The target is DNA repair protein RecO from Gammaproteobacteria, possibly one domain of it, and the binder is a nanobody, numbered sequentially along the chain shown.

Target sequence: MMRNEVLHGYMIHHRKYREKSHIVHLFTQEYGRVDGILRQTPPPQYQPIRLQATGKSELKNFTKLEILNQPVFFFGDAFFAGFYLNEIVLRLCPLEEAMPQTFEQYQLTLLQLQQLSSHENPDFHEKIAA
Starting nanobody, the first baseline: EVQLVESGGGLVQPGGSLRLSCAASGGTFSSSAMGWFRQAPGKEREFVAAIFVSSGSTAYADSVKGRFTISADNSKNTAYLQMNSLKPEDTAVYYCAKGPSLLFTDWGQGTLVTVSS

Here is the predicted structure of the unmutated complex.
Amino acid sequence: MMRNEVLHGYMIHHRKYREKSHIVHLFTQEYGRVDGILRQTPPPQYQPIRLQATGKSELKNFTKLEILNQPVFFFGDAFFAGFYLNEIVLRLCPLEEAMPQTFEQYQLTLLQLQQLSSHENPDFHEKIAA
Amino acid sequence: EVQLVESGGGLVQPGGSLRLSCAASGGTFSSSAMGWFRQAPGKEREFVAAIFVSSGSTAYADSVKGRFTISADNSKNTAYLQMNSLKPEDTAVYYCAKGPSLLFTDWGQGTLVTVSS
Repeated sequence: MMRNEVLHGYMIHHRKYREKSHIVHLFTQEYGRVDGILRQTPPPQYQPIRLQATGKSELKNFTKLEILNQPVFFFGDAFFAGFYLNEIVLRLCPLEEAMPQTFEQYQLTLLQLQQLSSHENPDFHEKIAA
Repeated sequence: EVQLVESGGGLVQPGGSLRLSCAASGGTFSSSAMGWFRQAPGKEREFVAAIFVSSGSTAYADSVKGRFTISADNSKNTAYLQMNSLKPEDTAVYYCAKGPSLLFTDWGQGTLVTVSS
């Protein structure tokens, strides 16, 4: 199904797999949620990435990982709010189904969380809506 | 290959206005997002504004909300940043960015905006 397919998105969850590999769960612009094996250190959450995916199964091979150079900064309550957002995506978004409007809202929500972190707003919890 | 060319920077008095332009060539404009970032001397590059070209959805940094307006003209493959009520703290090099969404893969060279009396 995928052959050196270029994907752009975020890593939302990962876990160790074998000795030097990781199973990573992505949320991508092109195909929504995509899962695969990455044979290197996983990228940070919330940091935009680009990579290539190959395979027919629900578990792809990921290669050529690039971390895109744009500022992202999370701390405190915003970090935990981002974690909850990623859990929602992981549990509720179907595999390999492009969701352009949901992806747009995910990105806008991350941006709002980043700005709240910068200002340390005391009503932070009341602004987490998606 | 995507190329981004910023223009419209300059010197302006506090309270004044400027309009920045970012002409994009290469790649697909209508399905992209365009953004503006800025970097003051000694500071990290920070987000200013973004627009999803197809949906028209926008986002702004809190520090510029209400004063700056981002827009896009699909027929000209160009994004604009209208900056009103400029303050000295808006002084920075402004960078245009483009990507398939807020995943900015391409950057311009920057245009200097100086707000000073």

All structures here are computed, and each change in binding reflects how a structure prediction model scores that variant's interface; nothing is measured.

The first mutant carries Phe52→Tyr and Ser57→Arg in CDR2 and Leu103→Met in CDR3. Our reading of this trio is a probable gain in affinity, and it becomes the baseline. Phe52 packs against target Glu104 and Leu108; Tyr52 keeps both contacts and adds hydrogen bonds to the backbone of Glu104 and to Gln107. Ser57 has a hydrogen bond to Glu104, where Arg57 forms a salt bridge and also reaches Gln105. Met103 stays among His8, Gly9, Pro48 and Phe103 but gives up Tyr10. The added polar and charged contacts plausibly help, though the three mutations are not separated.

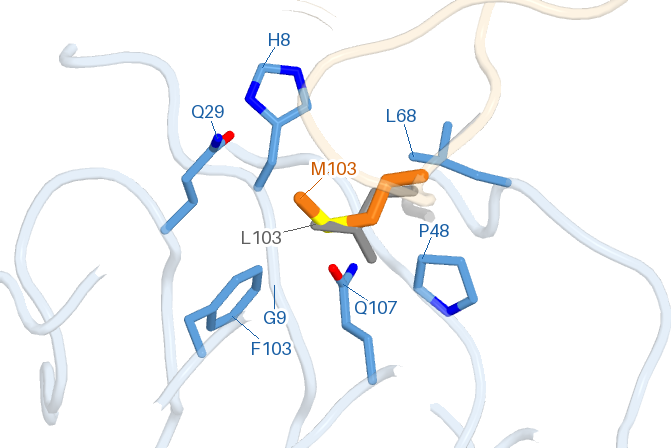
Close-up of Leu103→Met, with the old side chain in gray, the new one in orange and target residues including His8, Gly9, Pro48 and Phe103 in blue. The close-ups each come from a single predicted structure, whose polar contacts are dashed; the text follows the consensus of the predictions, so the two can differ.

The next mutant combines Arg57→Ile in CDR2 with Met103→Ile in CDR3. Should the binder carry both, its affinity for the target is predicted to fall, and the baseline stays. Arg57 holds Glu104 through a salt bridge and hydrogen-bonds to Gln105; Ile57 has only marginal contact with Leu108. Ile103 keeps the contacts of Met103 and regains Tyr10. The likelier cause is therefore the lost charge pairing at 57, since an aliphatic side chain cannot replace it.

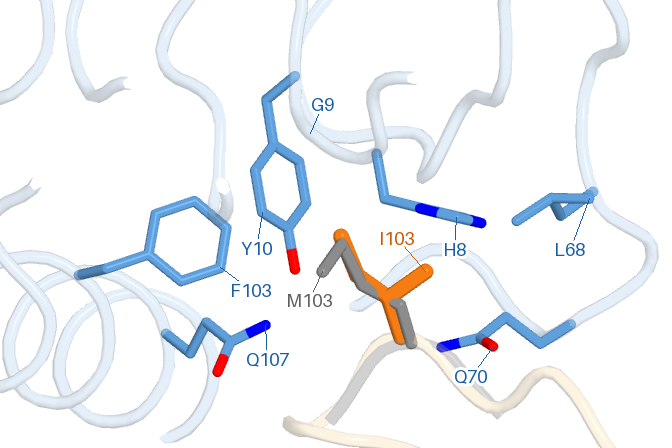
Close-up of Met103→Ile, with target residues including His8, Gly9, Tyr10 and Phe103.

Tyr52→Phe in CDR2 comes together with Ser101→Thr in CDR3. For this double mutant, binding to the target probably deteriorates sharply, and it is not carried forward. Phe52 still packs on Glu104 and Leu108, and now on Gln107, but it has lost the hydroxyl and both hydrogen bonds. Ser101 hydrogen-bonds to Gln29 and packs on Phe103; Thr101 packs on both and hydrogen-bonds to Gln107 instead. The backbone hydrogen bond from Leu102 to Gln107 also disappears. These are modest changes for so large a predicted drop, and the contacts do not fully explain it.

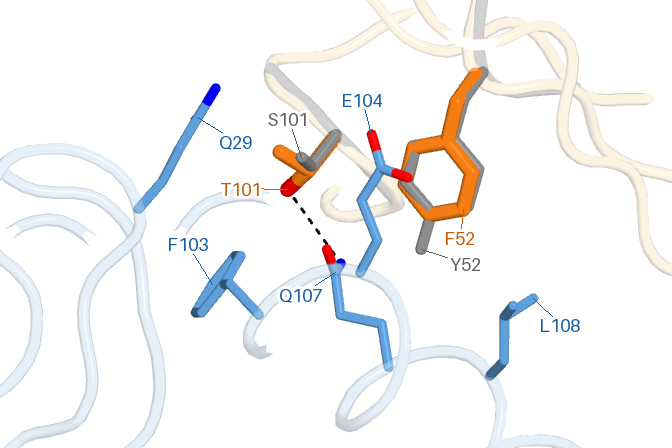
Close-up of Tyr52→Phe and Ser101→Thr, with target residues Gln29, Phe103, Glu104, Gln107 and Leu108.

The following mutant has Tyr52→Arg and Arg57→Met in CDR2 and Pro100→Ala in CDR3. Per the run, the combination appears to compromise binding severely, so the baseline is kept. The model settles on no reliable placement, leaving no new contacts to compare. At stake are the hydrogen bonds of Tyr52 to Glu104 and Gln107, the salt bridge of Arg57 to Glu104, and the packing of Pro100 on His8. Met57 cannot pair with the acidic Glu104, which may contribute, but the shares of the three are unknown.

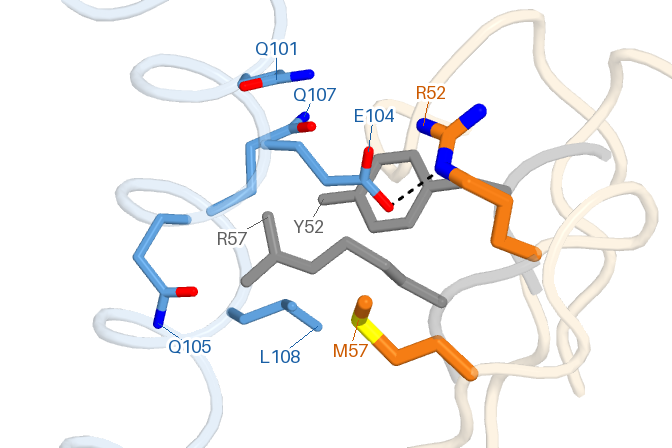
Close-up of Tyr52→Arg and Arg57→Met, with target residues including Glu104, Gln105, Gln107 and Leu108.

Ser55→Leu in CDR2 joins Leu102→Ile and Thr105→Ala in CDR3. The triple mutant's affinity for the target is estimated to be far lower than that of the baseline, which remains in place. Ser55 hydrogen-bonds to Glu104, Leu102 packs on Gln107 and gives it a backbone hydrogen bond, and Thr105 packs on Leu68. The variant has no dependable modelled pose. Leu55 has no polar group to offer Glu104, one possible reason among three mutations.

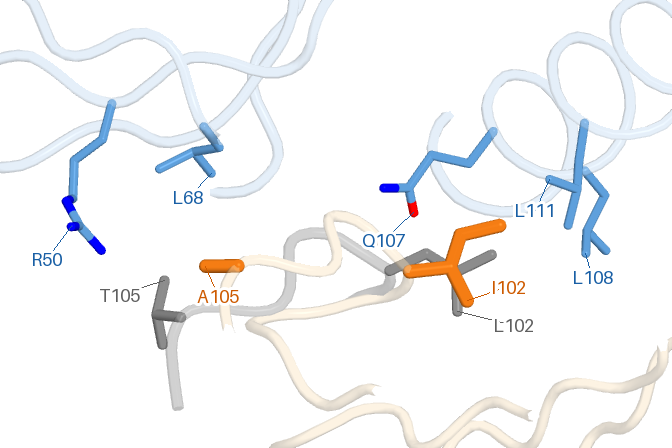
Close-up of Leu102→Ile and Thr105→Ala, with target residues including Leu68, Gln107, Leu108 and Leu111.

Another triple mutant carries Tyr52→Arg and Arg57→Leu in CDR2 and Leu102→Asn in CDR3. Our reading is a probable and large loss in affinity, and the baseline is unchanged. No trustworthy complex is predicted. The baseline's Arg57 pairs with Glu104, and Leu57 carries no charge to do so; Arg52 replaces an aromatic ring that packs on Glu104 and Leu108, and Asn102 replaces a hydrophobic side chain with a polar one. Any of these could matter, and the mutant does not say which.

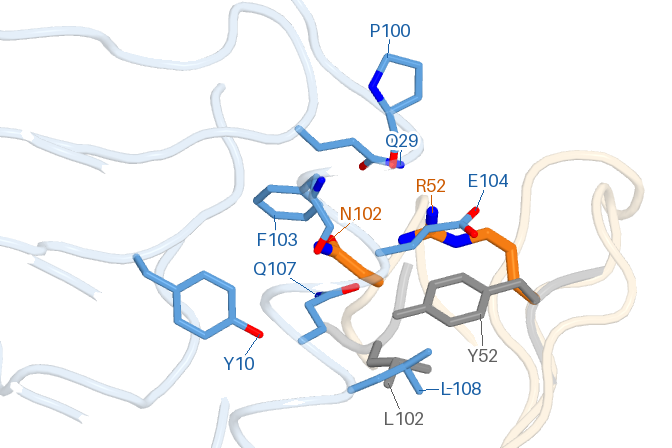
Close-up of Leu102→Asn and Tyr52→Arg, the variant laid onto the earlier design's pose, with target residues including Phe103, Glu104, Gln107 and Leu108.

Pro100→Leu and Leu102→Ala sit close together in CDR3. Should the binder carry both, its affinity for the target is predicted to fall steeply, and neither is carried forward. Pro100 packs on His8, while Leu102 packs on Gln107 and hydrogen-bonds to it through its backbone. The model finds no firm arrangement for the variant. Ala102 offers much less surface for packing, a plausible but unproven part of the loss.

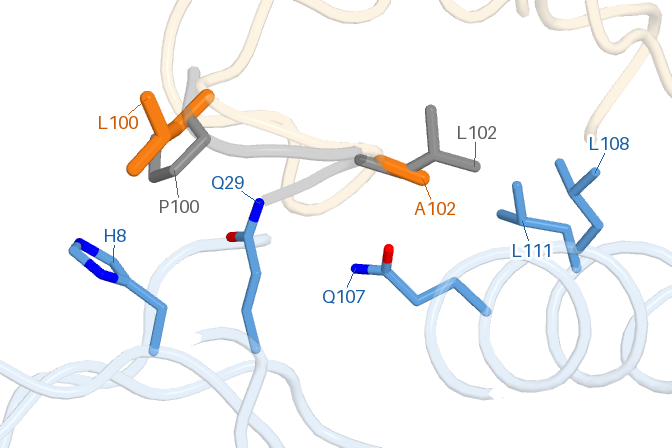
Close-up of Leu102→Ala and Pro100→Leu, with target residues including His8, Gln29 and Gln107.

Two CDR2 mutations come next, Tyr52→Phe and Thr58→Gln. For this variant, binding to the target probably persists essentially unchanged, and the baseline is retained. Phe52 keeps its packing on Glu104 and Leu108 without the two hydrogen bonds. Thr58 only grazes Leu108, and Gln58 makes no steady contact. Ser101 also loses its hydrogen bond to Gln29. The aromatic ring at 52 seems to supply much of what matters there, unless Gln58 offsets a cost.

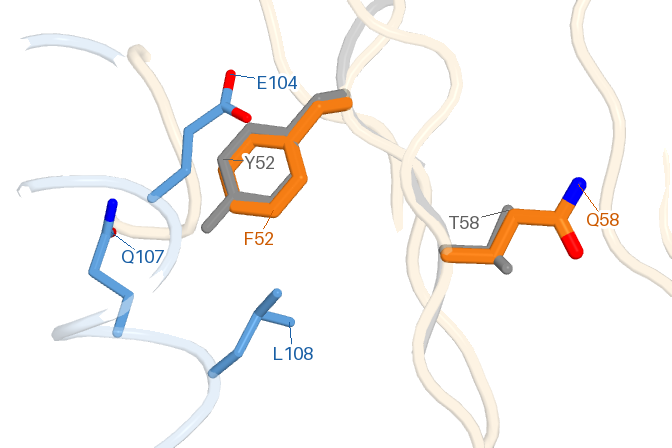
Close-up of Tyr52→Phe and Thr58→Gln, with target residues Glu104, Gln107 and Leu108.

Tyr52→Phe returns with Ser55→Ala in CDR2 and Ser101→Val in CDR3. Per the run, this set appears to compromise binding heavily, and the baseline stands. No confident placement emerges. Both serines hydrogen-bond to the target in the baseline, Ser55 to Glu104 and Ser101 to Gln29, and neither Ala nor Val has a side chain able to do so. That shared loss of polarity is a reasonable suspect, given how little Tyr52→Phe costs beside Thr58→Gln.

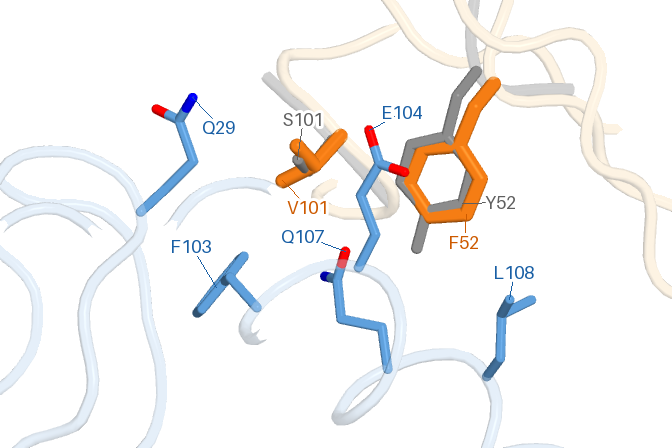
Close-up of Tyr52→Phe and Ser101→Val, with target residues Gln29, Phe103, Glu104, Gln107 and Leu108.

Tyr52→Ile is paired with Ala59→Gly, both in CDR2. The variant's affinity for the target is estimated to be far lower than that of the baseline, which is kept. Ile52 packs only on Glu104, losing Leu108 and both hydrogen bonds. Gly59 makes slight contact with Leu108 and Gln112, much as Ala59 does with Leu108 and Leu111. Elsewhere, Ser55 loses Glu104, Tyr60 its backbone hydrogen bond to Gln115, and Pro100 its packing on His8, while Glu44, Arg45 and Leu102 gain contacts with Phe73, Pro71 and Leu108. Ile lacks both the ring and the hydroxyl of Tyr, which may be why the site weakens.

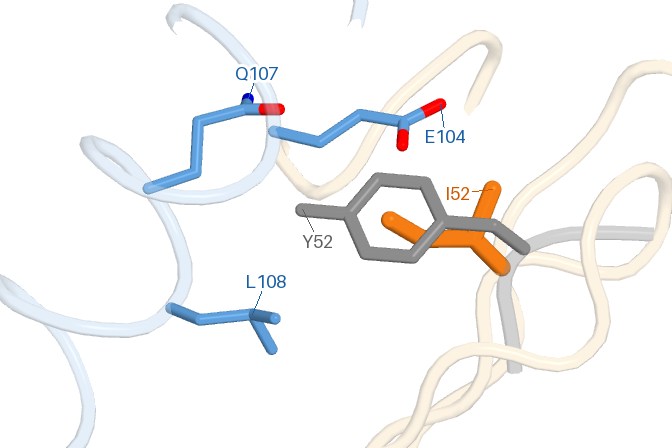
Close-up of Tyr52→Ile, with target residues Glu104, Gln107 and Leu108.

Ala59→Leu in CDR2 is tried with Ser101→Asn in CDR3. Our reading of the pair is a probable, large loss in affinity, and the baseline does not change. Ala59 lies lightly against Leu108 and Leu111, and Ser101 contacts Gln29 and Phe103. The model gives no reliable pose for the mutant. Both replacements are bulkier, so crowding is possible, but the contacts cannot confirm it.

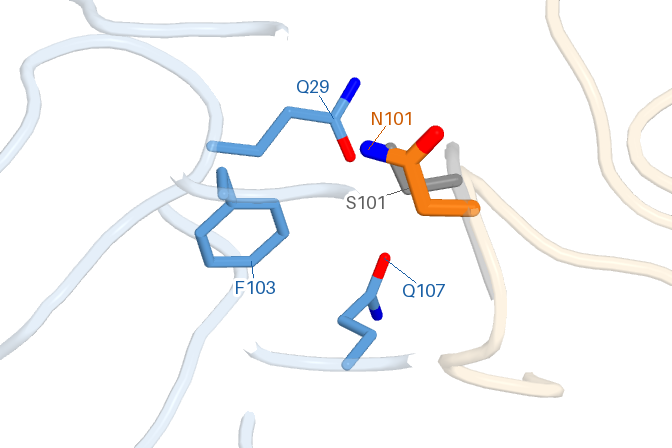
Close-up of Ser101→Asn, with target residues Gln29, Phe103 and Gln107.

The next pair is Ala59→Val in CDR2 and Thr105→Pro in CDR3. Should the binder carry both, its affinity for the target is predicted to rise, and this mutant becomes the baseline. Val59 packs properly on Leu108 and Leu111, where Ala59 has only light contact. Pro105 packs on Leu68 just as Thr105 does. Phe37 regains Pro71 and Trp107 regains Gln70, while Ser55 loses its hydrogen bond to Glu104. The larger hydrophobic side chain at 59 suits two target leucines, a likely contributor to the gain.

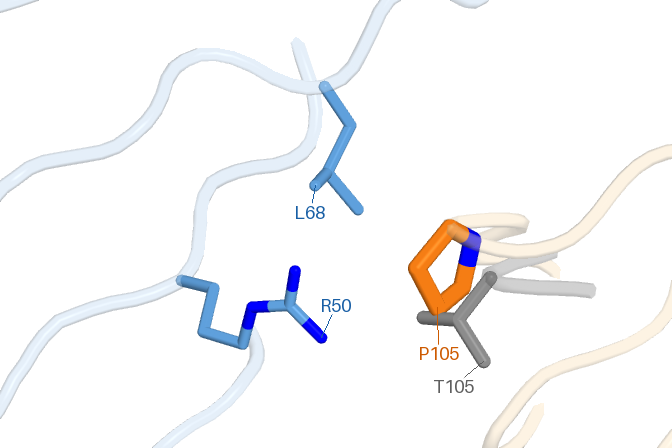
Close-up of Thr105→Pro, with target residues Arg50 and Leu68.

Phe104→Tyr and Pro105→Thr are neighbors in CDR3, the second restoring the starting residue. For this variant, binding to the target probably improves, and it is the new baseline. Tyr104 keeps the packing of Phe104 on Gln70 and the backbone hydrogen bond to it; Thr105 still packs on Leu68. Trp107 gains a side-chain hydrogen bond to the backbone of Asn69, while Ser101 loses its packing on Phe103 and Leu102 its backbone hydrogen bond to Gln107. The direct contacts of the mutated residues barely change, so the source of the gain is unclear.

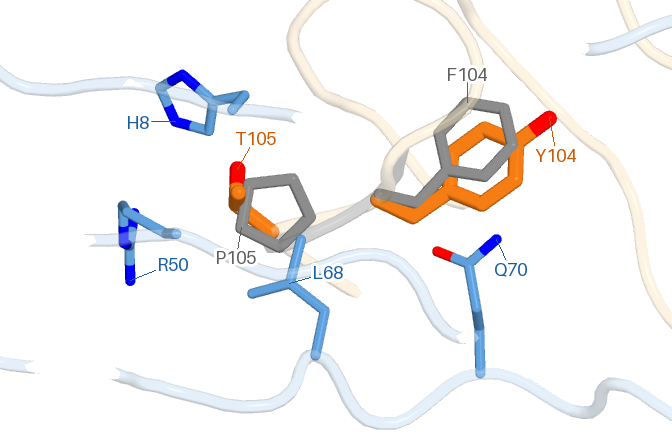
Close-up of Phe104→Tyr and Pro105→Thr, with target residues His8, Arg50, Leu68 and Gln70.

Ser55→Ile in CDR2 accompanies Met103→Phe and Tyr104→Thr in CDR3. Per the run, the triple mutant appears to compromise binding severely, and the baseline holds. Met103 now sits among His8, Gly9, Tyr10, Pro48 and Phe103, Tyr104 packs on Gln70, and Ser55 makes only fleeting contact with Glu104. No dependable pose is predicted for the variant. Thr104 removes an aromatic ring and Phe103 puts a rigid one in place of a flexible chain; either could hurt.

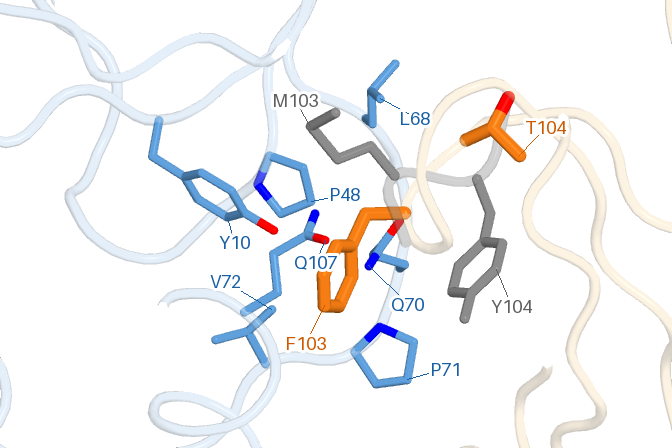
Close-up of Met103→Phe and Tyr104→Thr, the variant laid onto the earlier design's pose, with target residues including Tyr10, Pro48, Leu68 and Gln70.

Tyr52→His in CDR2 is combined with Ser101→Gln in CDR3. The variant's affinity for the target is estimated to be far lower than that of the baseline, which is retained. Tyr52 packs on Glu104 and hydrogen-bonds to its backbone and to Gln107, to which Ser101 also hydrogen-bonds. The model does not settle on a placement for the mutant. His52 is aromatic but smaller and more polar than Tyr, and Gln101 is bulkier than Ser; the two effects cannot be told apart.

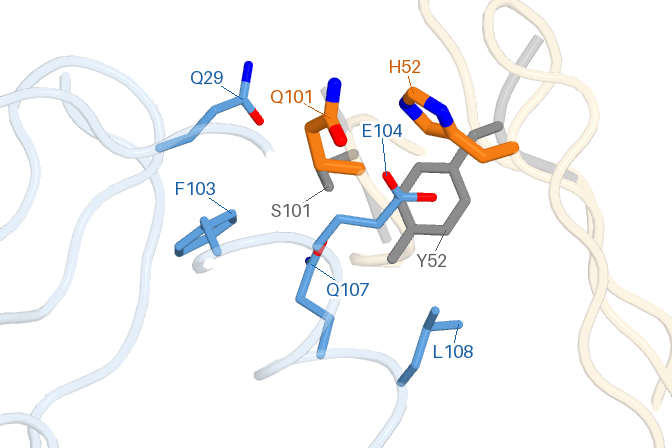
Close-up of Ser101→Gln and Tyr52→His, with target residues Gln29, Phe103, Glu104, Gln107 and Leu108.

Arg57→Pro in CDR2 comes with Leu102→Ile and Tyr104→Trp in CDR3. Our reading is a probable, large loss in affinity, and none of the three is carried forward. Arg57 has its salt bridge to Glu104, a hydrogen bond to Gln105 and packing on Leu108; Pro57 only brushes Glu104 and Leu108. Ile102 moves its backbone hydrogen bond from Gln70 to Gln107 and packs on Leu111, and Trp104 shifts from Gln70 to Asn69. Trp107 loses both Asn69 and Gln70, although Ser55 regains Glu104. The missing charge at 57 is the clearest deficit.

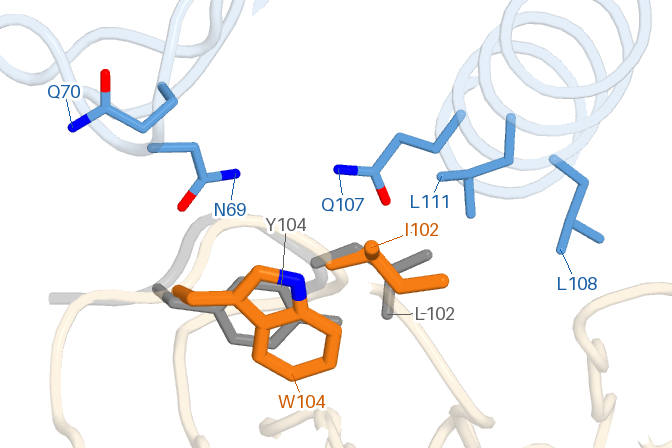
Close-up of Leu102→Ile and Tyr104→Trp, with target residues Asn69, Gln70, Gln107, Leu108 and Leu111.

Arg57→Ile in CDR2 is joined by Pro100→Asn and Tyr104→Phe in CDR3. Should the binder carry all three, its affinity for the target is predicted to fall steeply, and the baseline remains. No firm complex is modelled. Ile57 cannot form the salt bridge to Glu104, and Asn100 replaces the proline that packs on His8. Phe104, the starting residue, differs from Tyr only by a hydroxyl, so it seems the less likely culprit, though this is untested alone.

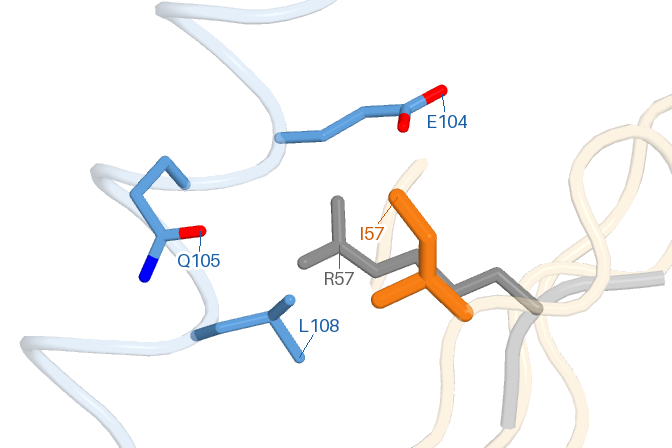
Close-up of Arg57→Ile, with target residues Glu104, Gln105 and Leu108.

Ser101→Leu and Met103→Leu both fall in CDR3. For this double mutant, binding to the target probably deteriorates greatly, and the baseline stays. Ser101 hydrogen-bonds to Gln107, which Leu101 cannot do. Met103 fills the pocket formed by His8, Gly9, Tyr10, Pro48 and Phe103, and Leu103 is the residue found there at the start. With no reliable pose, the lost polarity at 101 is only the likelier explanation.

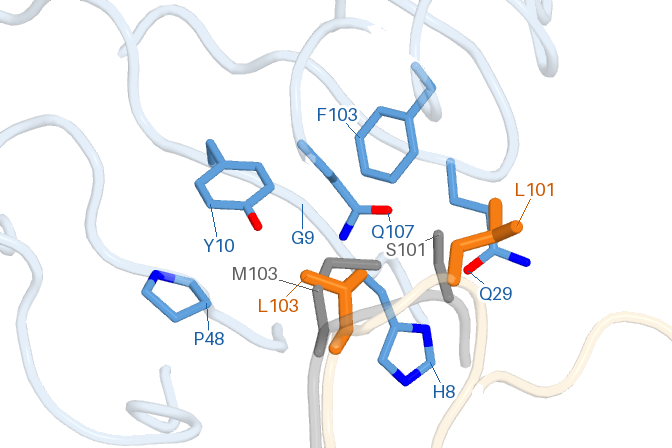
Close-up of Met103→Leu and Ser101→Leu, with target residues including His8, Tyr10, Pro48, Phe103 and Gln107.

The overall best is thus the mutant that introduces Phe104→Tyr and Pro105→Thr. It differs from the start by Phe52→Tyr, Ser57→Arg, Ala59→Val, Leu103→Met and Phe104→Tyr, and its predicted binding is far better.

Final nanobody: EVQLVESGGGLVQPGGSLRLSCAASGGTFSSSAMGWFRQAPGKEREFVAAIYVSSGRTVYADSVKGRFTISADNSKNTAYLQMNSLKPEDTAVYYCAKGPSLMYTDWGQGTLVTVSS

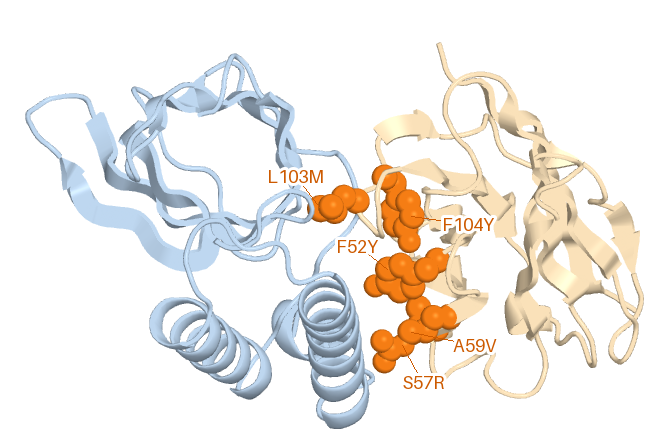
The whole final complex, with the target in pale blue, the binder in pale orange and the side chains that differ from the start as orange spheres.

Taken together, the predictions favor a binder that meets the target's Glu104 with a positive charge and its hydrophobic patches with well-fitted side chains. At 57, Arg is preferred: every mutant replacing it with Ile, Met, Leu or Pro is predicted to be weaker, though always alongside other mutations. At 52, an aromatic ring is favored; Tyr adds hydrogen bonds, Phe can come close, and Arg, Ile and His appear only in much weaker combinations. At 59, Val suits Leu108 and Leu111, while Gly and Leu occur only in poor ones.

In CDR3, small, polar Ser101 is best left alone, since Thr, Val, Asn, Gln and Leu all accompany large predicted losses. Pro100 against His8 and Leu102 against Gln107 also look worth keeping, with the same caveat. Position 103 needs a hydrophobic side chain, and Met is the safest choice, although Ile preserves its contacts. At 104, Tyr is favored over Thr or Trp, with Phe less clear. Position 105 accepts Thr or Pro against Leu68. What to avoid, above all, is giving up the charge at 57 or changing several of these contact residues at once.